Shaping a minibinder against arsenate reductase

The target was a bacterial arsenate reductase, an enzyme that converts arsenate to arsenite. Its site combined a hydrophobic patch with arginines, glutamates and a stretch near the amino terminus. The binder was a helical protein of 93 residues. All structures were computed, as was every verdict on whether a change helped, hurt or preserved binding.

Target sequence: MTEYLKNPLSRADFERFLTLLPNPAAELVRKDKRFKALELNEADYTTPETVVAVLLEHPELMQRPIIIRGERAVLARPGEMVEELLD

Starting binder: PIIFKSYEELEKKRRKLRINLKEFFKNYLKEKGAEVYEDDLDGLAGVAEVFIRKGFKEEAFEVVKDYMKNQPKLDEEGVEKFEKKFEEFLKSQ

Folding the sequences together gives this model.
């Protein structure tokens, strides 16, 4: 597998997402097969600080899509939530 | 005045576009051996449909392109190829 350079998200980026999103911090961490394979415990990732820490180490766990327009953001689940950014 | 579409018919058309968008994204990701997260693609297709319908086509391209750029299996050439195919796909819709 060839590693490909991505635009890595910084601590500041994750902190901005959490500031702009109305969702609880825990919702930014996906709890799928990868989360379980890492043997992580959901109870450990309920604050902005712990969420940022885990996403810096495992950015693949970030819940998506996140749409940012200016100083507003939505977690577009369902995708129609993005309509809130267009008024 | 001609009002020939019911609300139900409009919602069907919007849902059909979302389904077609999701299938297009999924098929391209599969072709490249990239991971397919179904719920990501549901969200992405919904965002794209809303942006296209509301006249924000460039924003739809940017959001979808950003998603593809973050896939480990897609390099710059793969993202550029995706963009061309996505543009062609949208013209066919």
């Amino acid at each position: 597998m060839t590693e490909y350079l991505k635009n890595p998200l910084s601590r500041a980026d994750f902190e901005r997402f959490l500031t702009l999103l109305p969702n609880p911090a825990a919702e930014l961490v996906r709890k799928d097969k990868r989360f379980k394979a890492l043997e992580l415990n959901e109870a450990d990732y309920t604050t902005p600080e712990t969420v940022v820490a885990v996403l810096l180490e495992h950015p693949e766990l970030m819940q998506r899509p996140i749409i940012i327009r200016g100083e507003r953001a939505v977690l577009a689940r369902p995708g129609e939530m993005v309509e809130e950014l267009l008024d | 005045p001609i009002i020939f579409k019911s609300y139900e018919e409009l919602e069907k058309k919007r849902r059909k576009l979302r389904i077609n968008l999701k299938e297009f994204f999924k098929n391209y990701l599969k072709e490249k051996g990239a991971e397919v997260y179904e719920d990501d693609l549901d969200g992405l297709a919904g965002v794209a449909e809303v942006f296209i319908r509301k006249g924000f086509k460039e924003e739809a391209f940017e959001v979808v392109k950003d998603y593809m750029k973050n896939q480990p299996k897609l390099d710059e050439e793969g993202v550029e190829k995706f963009e061309k195919k996505f543009e062609e796909f949208l013209k066919s819709q």

Each round changed the baseline, meaning the best binder so far, and was compared with it.

The first round put alanine in place of Val47, which lay in the binder's second helix against the target's Ile67, Gly79 and Val82. Predicted binding improved greatly, and this became the baseline. Ala47 kept only Val82, but the binder's Leu44, Phe51 and Glu59 gained contacts with the target's Pro65, Ile67 and Arg69 respectively, while its Arg53 lost a salt bridge to Glu83. The smaller side chain probably let the helix settle more snugly.

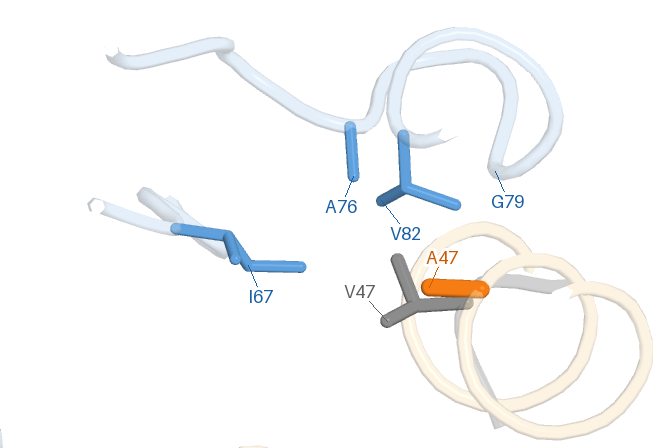
Alanine (orange) in place of Val47 (gray), with the target's Ile67, Ala76, Gly79 and Val82 in blue. Dashes in these pictures mark polar contacts in a single prediction; the text goes by what most predictions agree on, which may be fewer bonds.

Next came tyrosine in place of Arg18, a first-helix residue paired with the target's Glu80, together with leucine in place of Phe51, which touched the target's Ile67, Val82 and Leu86. The pair reduced predicted binding and was dropped. Tyr18 found no steady partner, Leu51 lost Ile67, and the binder's Glu59 lost its salt bridge. Either change could have been responsible.

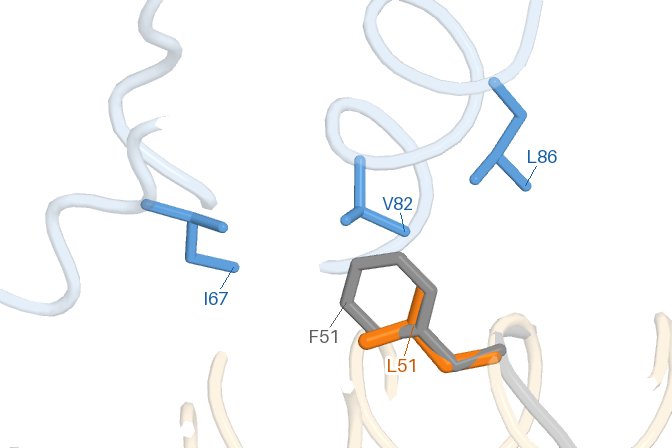
Leucine in place of Phe51, with the target's Ile67, Val82 and Leu86.

Round three tried tyrosine in place of Phe56, a loop residue resting on the target's Arg69 and Leu86. Predicted binding was essentially unchanged, so phenylalanine stayed. Tyrosine kept both contacts, and its hydroxyl apparently added little.

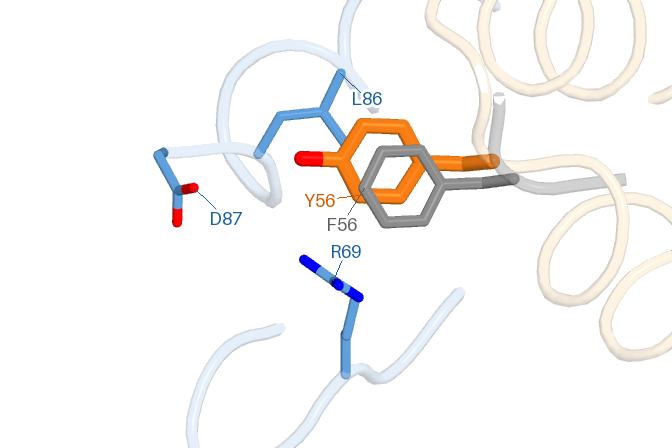
Tyrosine in place of Phe56, with the target's Arg69, Leu86 and Asp87.

Leucine in place of Phe51 was then tested alone, at the same hydrophobic patch. It left predicted binding about level and was not kept. The Ile67 contact and the binder's Glu59 salt bridge disappeared again, so the earlier setback more likely came from losing Arg18 and its pairing with the target's Glu80.

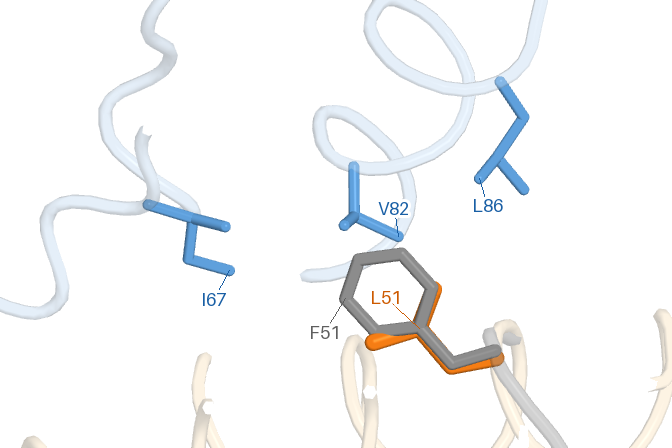
Leucine in place of Phe51, beside the target's Ile67, Val82 and Leu86.

In round five, asparagine went in place of Asp66, a third-helix residue that touched the target's Tyr4 and Leu5 and hydrogen-bonded to the Leu5 backbone. The baseline stood, with predicted binding much the same. Asn66 bonded to the target's Glu3 backbone instead, and the binder's Glu62 and Asn70 gained hydrogen bonds, perhaps offsetting the lost packing.

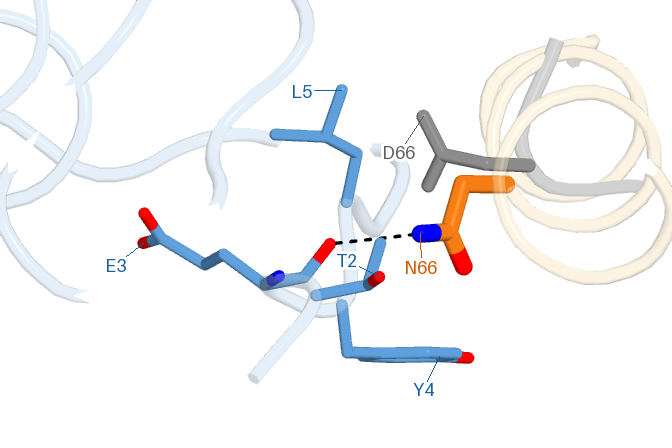
Asparagine in place of Asp66, with the target's Thr2, Glu3, Tyr4 and Leu5.

Alanine in place of Lys69 shortened a third-helix side chain that only grazed the target's Tyr4. Predicted binding hardly moved, and lysine was retained. Ala69 sat against Tyr4, suggesting that the long, charged chain was dispensable.

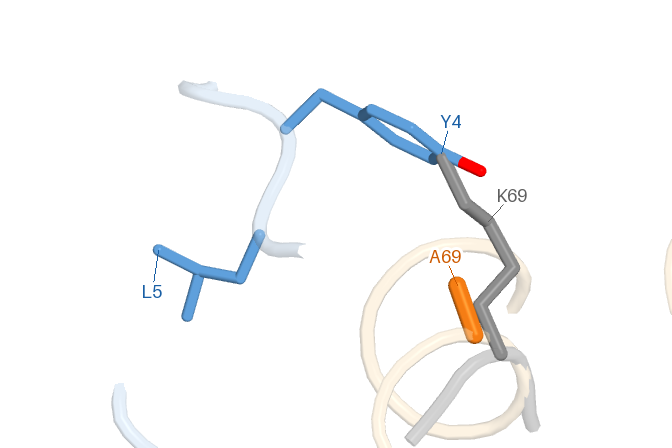
Alanine in place of Lys69, with the target's Tyr4 and Leu5.

Round seven combined methionine in place of Leu44, which lay on the target's Pro65, with alanine in place of Glu62, which lay on its Tyr4. Predicted binding was sharply reduced, and both were discarded. Met44 still met Pro65, and Ala62 touched Thr2 and Tyr4, but the binder's Tyr37 and Asp40 lost packing against the target's Arg30 and Arg64 respectively. Disturbance around those arginines may have been the cost, though neither change could be singled out.

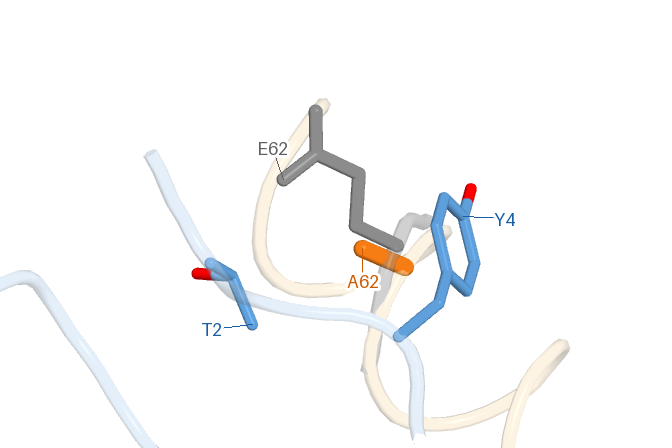
Alanine in place of Glu62, with the target's Thr2 and Tyr4.

Asparagine in place of Asp40 followed. This second-helix aspartate formed salt bridges with the target's Arg30, Arg64 and Arg77. The result was a large reduction in predicted binding, so aspartate stayed. Asn40 still hydrogen-bonded to Arg30 and Arg77 and lay against Arg64. Since the two side chains are nearly the same shape, the missing negative charge was the likely cause.

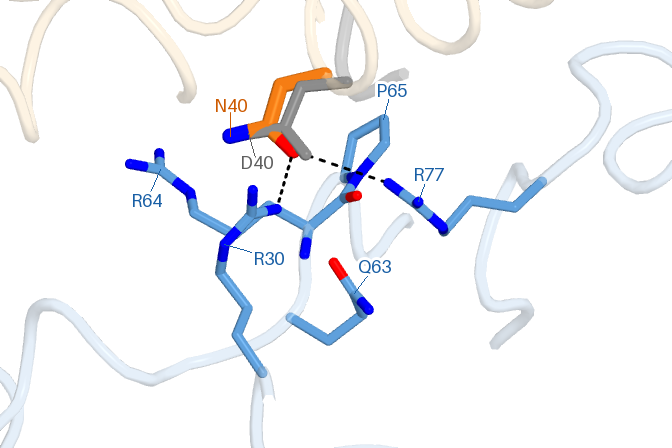
Asparagine in place of Asp40, with the target's Arg30, Arg64 and Arg77.

Round nine paired isoleucine in place of Val50, which touched the target's Glu80 and Val82 from the second helix, with tyrosine in place of Phe56, beside the target's Arg69 and Leu86. Predicted binding improved, and both entered the baseline. Each kept the same partners. Because Tyr56 alone had made little difference, the gain probably came from isoleucine's extra carbon filling space, although the two may have cooperated.

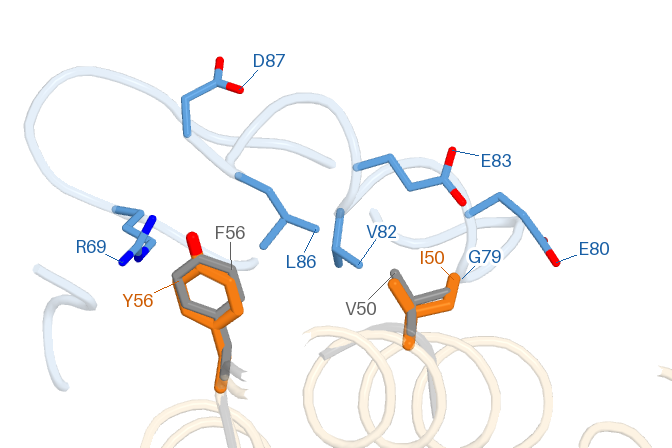
Isoleucine in place of Val50 and tyrosine in place of Phe56, with the target's Arg69, Glu80, Val82 and Leu86.

Histidine in place of Asp40 then brought a ring among the target's three arginines. It reduced predicted binding and was set aside. His40 hydrogen-bonded to Arg30 and touched Arg64 but made no salt bridges, and a new one from the binder's Asp39 to Arg30 did not make up the difference. Charge again seemed to matter.

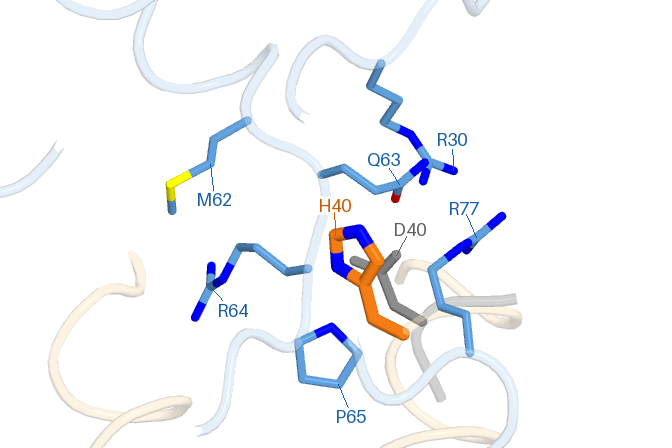
Histidine in place of Asp40, with the target's Arg30, Arg64 and Arg77.

Round eleven revisited asparagine in place of Asp66, still against the target's Tyr4 and Leu5. With predicted binding about the same, the baseline held. Asn66 kept only its packing on Leu5, so the backbone hydrogen bond appeared expendable.

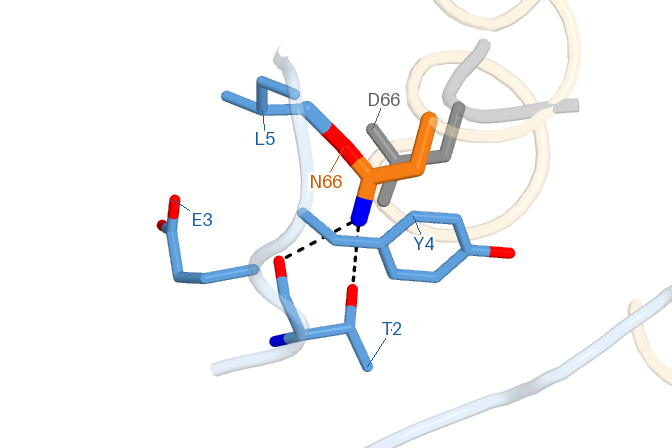
Asparagine in place of Asp66, near the target's Glu3, Tyr4 and Leu5.

Aspartate in place of Glu76 altered a fourth-helix residue with no lasting target contact. Predicted binding showed no real change, and glutamate remained. Asp76 likewise had no partner, though the binder's Pro72 now touched the target's Leu5.

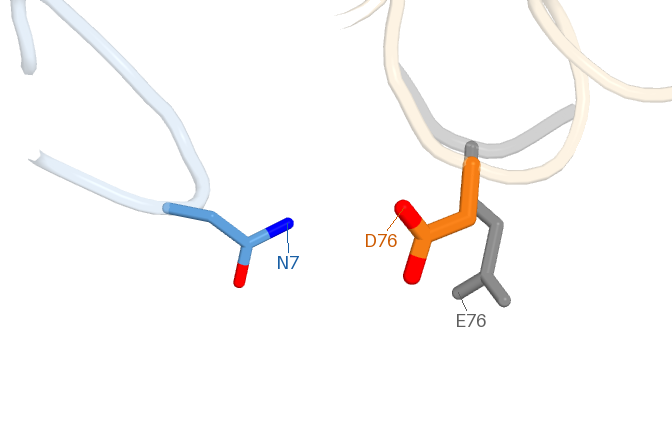
Aspartate in place of Glu76, with the target's Asn7.

The next change was methionine in place of Asn70, which brushed the target's Leu5, Lys6, Asn7, Leu9 and Arg64 from the third helix. This left predicted binding level and was not adopted. Met70 made only glancing contacts, including the target's Phe17 and Met62, probably too light to reward a hydrophobic side chain.

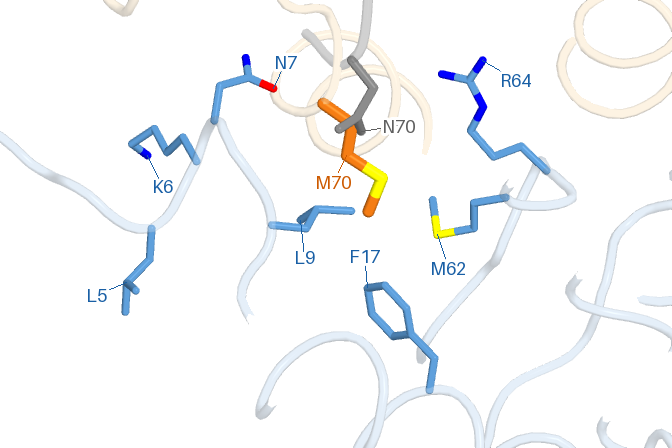
Methionine in place of Asn70, with the target's Lys6, Asn7, Phe17 and Met62.

Round fourteen put arginine in place of Lys65, a third-helix residue without a steady partner. Predicted binding was effectively unchanged, so lysine stayed. Arg65 reached the target's Tyr4 and other small contacts formed, while the binder's Asp40 lost its bridge to Arg64. Gains and losses may have cancelled.

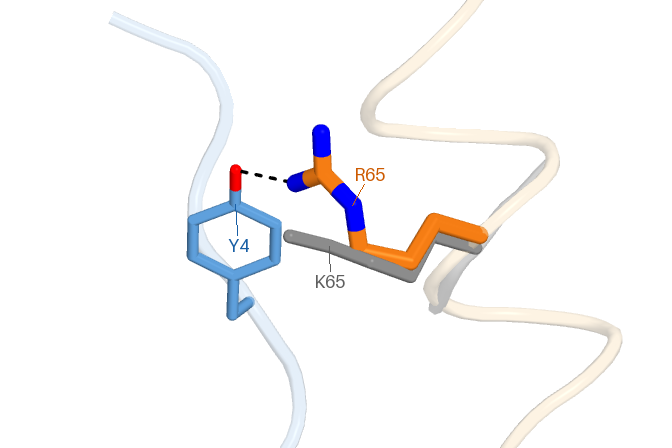
Arginine in place of Lys65, with the target's Tyr4.

Aspartate in place of Glu59 shortened the third-helix acid paired with the target's Arg69. Predicted binding held steady, as did the baseline. Asp59 preserved the salt bridge and bonded to the target's Thr2 backbone, while the binder's Asp40 again lost its Arg64 bridge. Either acid seemed to serve.

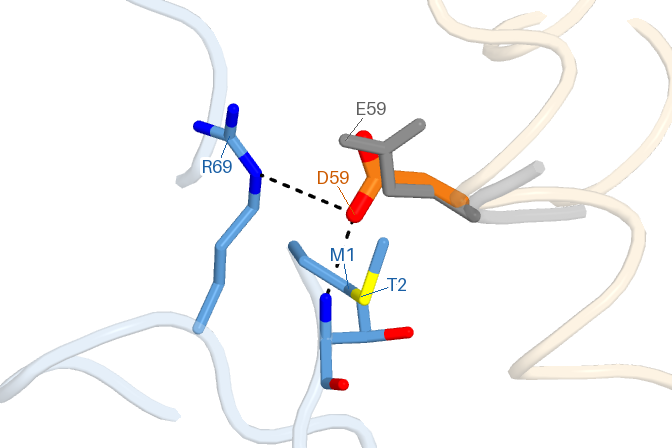
Aspartate in place of Glu59, with the target's Met1, Thr2 and Arg69.

Then came asparagine in place of Glu62, which lay against and hydrogen-bonded to the target's Tyr4. There was little difference in predicted binding, and glutamate was kept. Asn62 had no steady contact, implying that this position contributed little. That cast suspicion on Met44 in round seven, without proving it responsible.

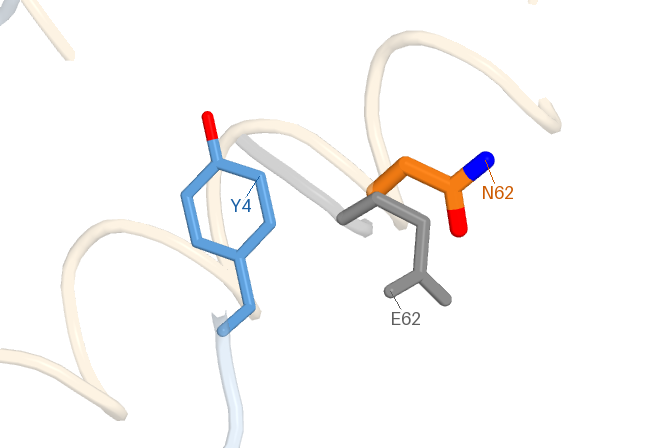
Asparagine in place of Glu62, with the target's Tyr4.

Round seventeen tried methionine in place of Phe51, over the target's Ile67, Val82 and Leu86. Predicted binding stayed comparable, and phenylalanine remained. Like leucine, methionine kept Val82 and Leu86 but lost Ile67, while the binder's Lys54 gained a salt bridge to the target's Glu83. Hydrophobic bulk appeared sufficient without a ring.

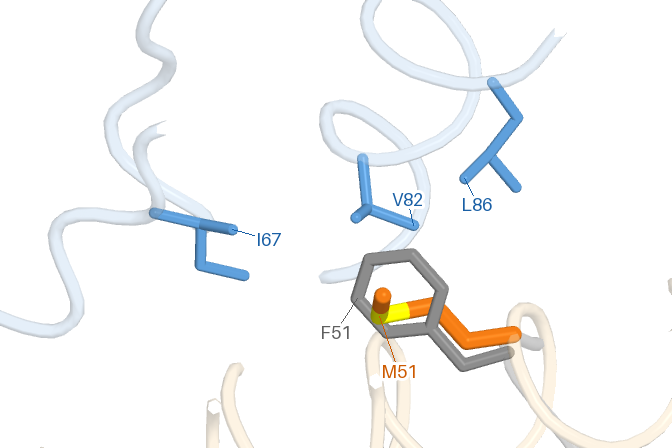
Methionine in place of Phe51, with the target's Ile67, Val82 and Leu86.

Aspartate in place of Glu59, the partner of the target's Arg69, was next combined with asparagine in place of Asp66, by the target's Tyr4 and Leu5. Together they left predicted binding about where it was, and neither was kept. Asp59 held Arg69 and reached the target's Met1 and Thr2, while Asn66 bonded to the Glu3 and Leu5 backbone. These extra contacts may have counted for little because chain ends tend to be flexible.

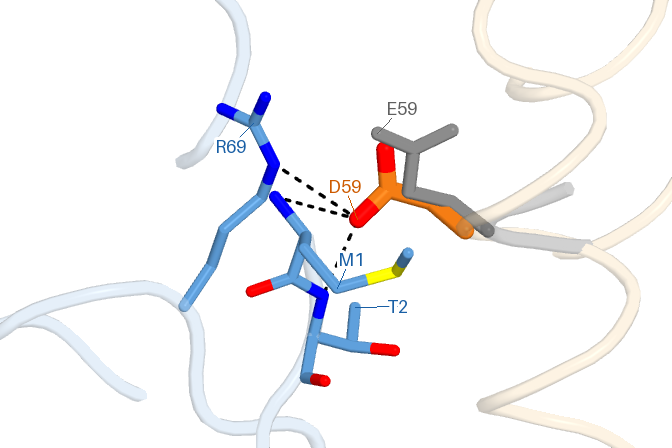
Aspartate in place of Glu59, beside the target's Met1, Thr2 and Arg69.

Round nineteen put serine in place of Asp40, amid the target's arginines, and glutamate in place of Gly46, a second-helix residue just grazing the target's Gly79. Predicted binding was reduced, and the pair was dropped. Ser40 traded its salt bridges for hydrogen bonds to Arg30 and the Arg64 backbone. Glu46 bonded to the Gly79 backbone but came close to the target's similarly charged Glu80. Lost attraction and added repulsion could both have contributed.

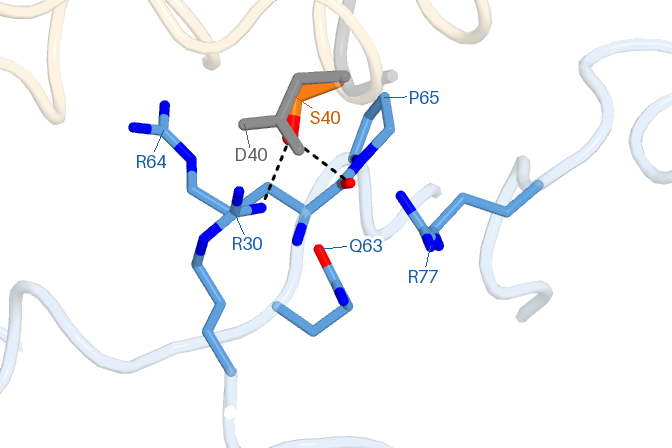
Serine in place of Asp40, with the target's Arg30, Arg64 and Arg77.

The best design was therefore the baseline from round nine, carrying Ala47, Ile50 and Tyr56. Its predicted binding was greatly improved over the start, and its interface was modelled with confidence.

Final binder: PIIFKSYEELEKKRRKLRINLKEFFKNYLKEKGAEVYEDDLDGLAGAAEIFIRKGYKEEAFEVVKDYMKNQPKLDEEGVEKFEKKFEEFLKSQ

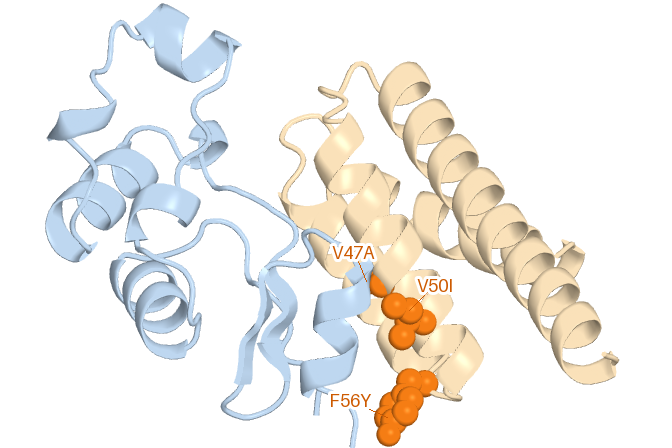
The final complex, with the target pale blue, the binder pale orange and the side chains that differ from the start as orange spheres.

The predictions favor a binder whose second helix fits closely over the target's Ile67, Val82 and Leu86. On the binder, that means a small alanine at 47, probably isoleucine at 50, a sizeable hydrophobic residue at 51 and either phenylalanine or tyrosine at 56. They also favor aspartate at 40, facing the target's Arg30, Arg64 and Arg77, and, less certainly, arginine at 18 opposite Glu80 and leucine at 44 on Pro65. Either acid suits binder position 59, and third-helix contacts with the target's amino terminus allow considerable freedom. The things to avoid are a neutral residue at 40, extra bulk at 47 and possibly an acid at 46, near the target's Glu80.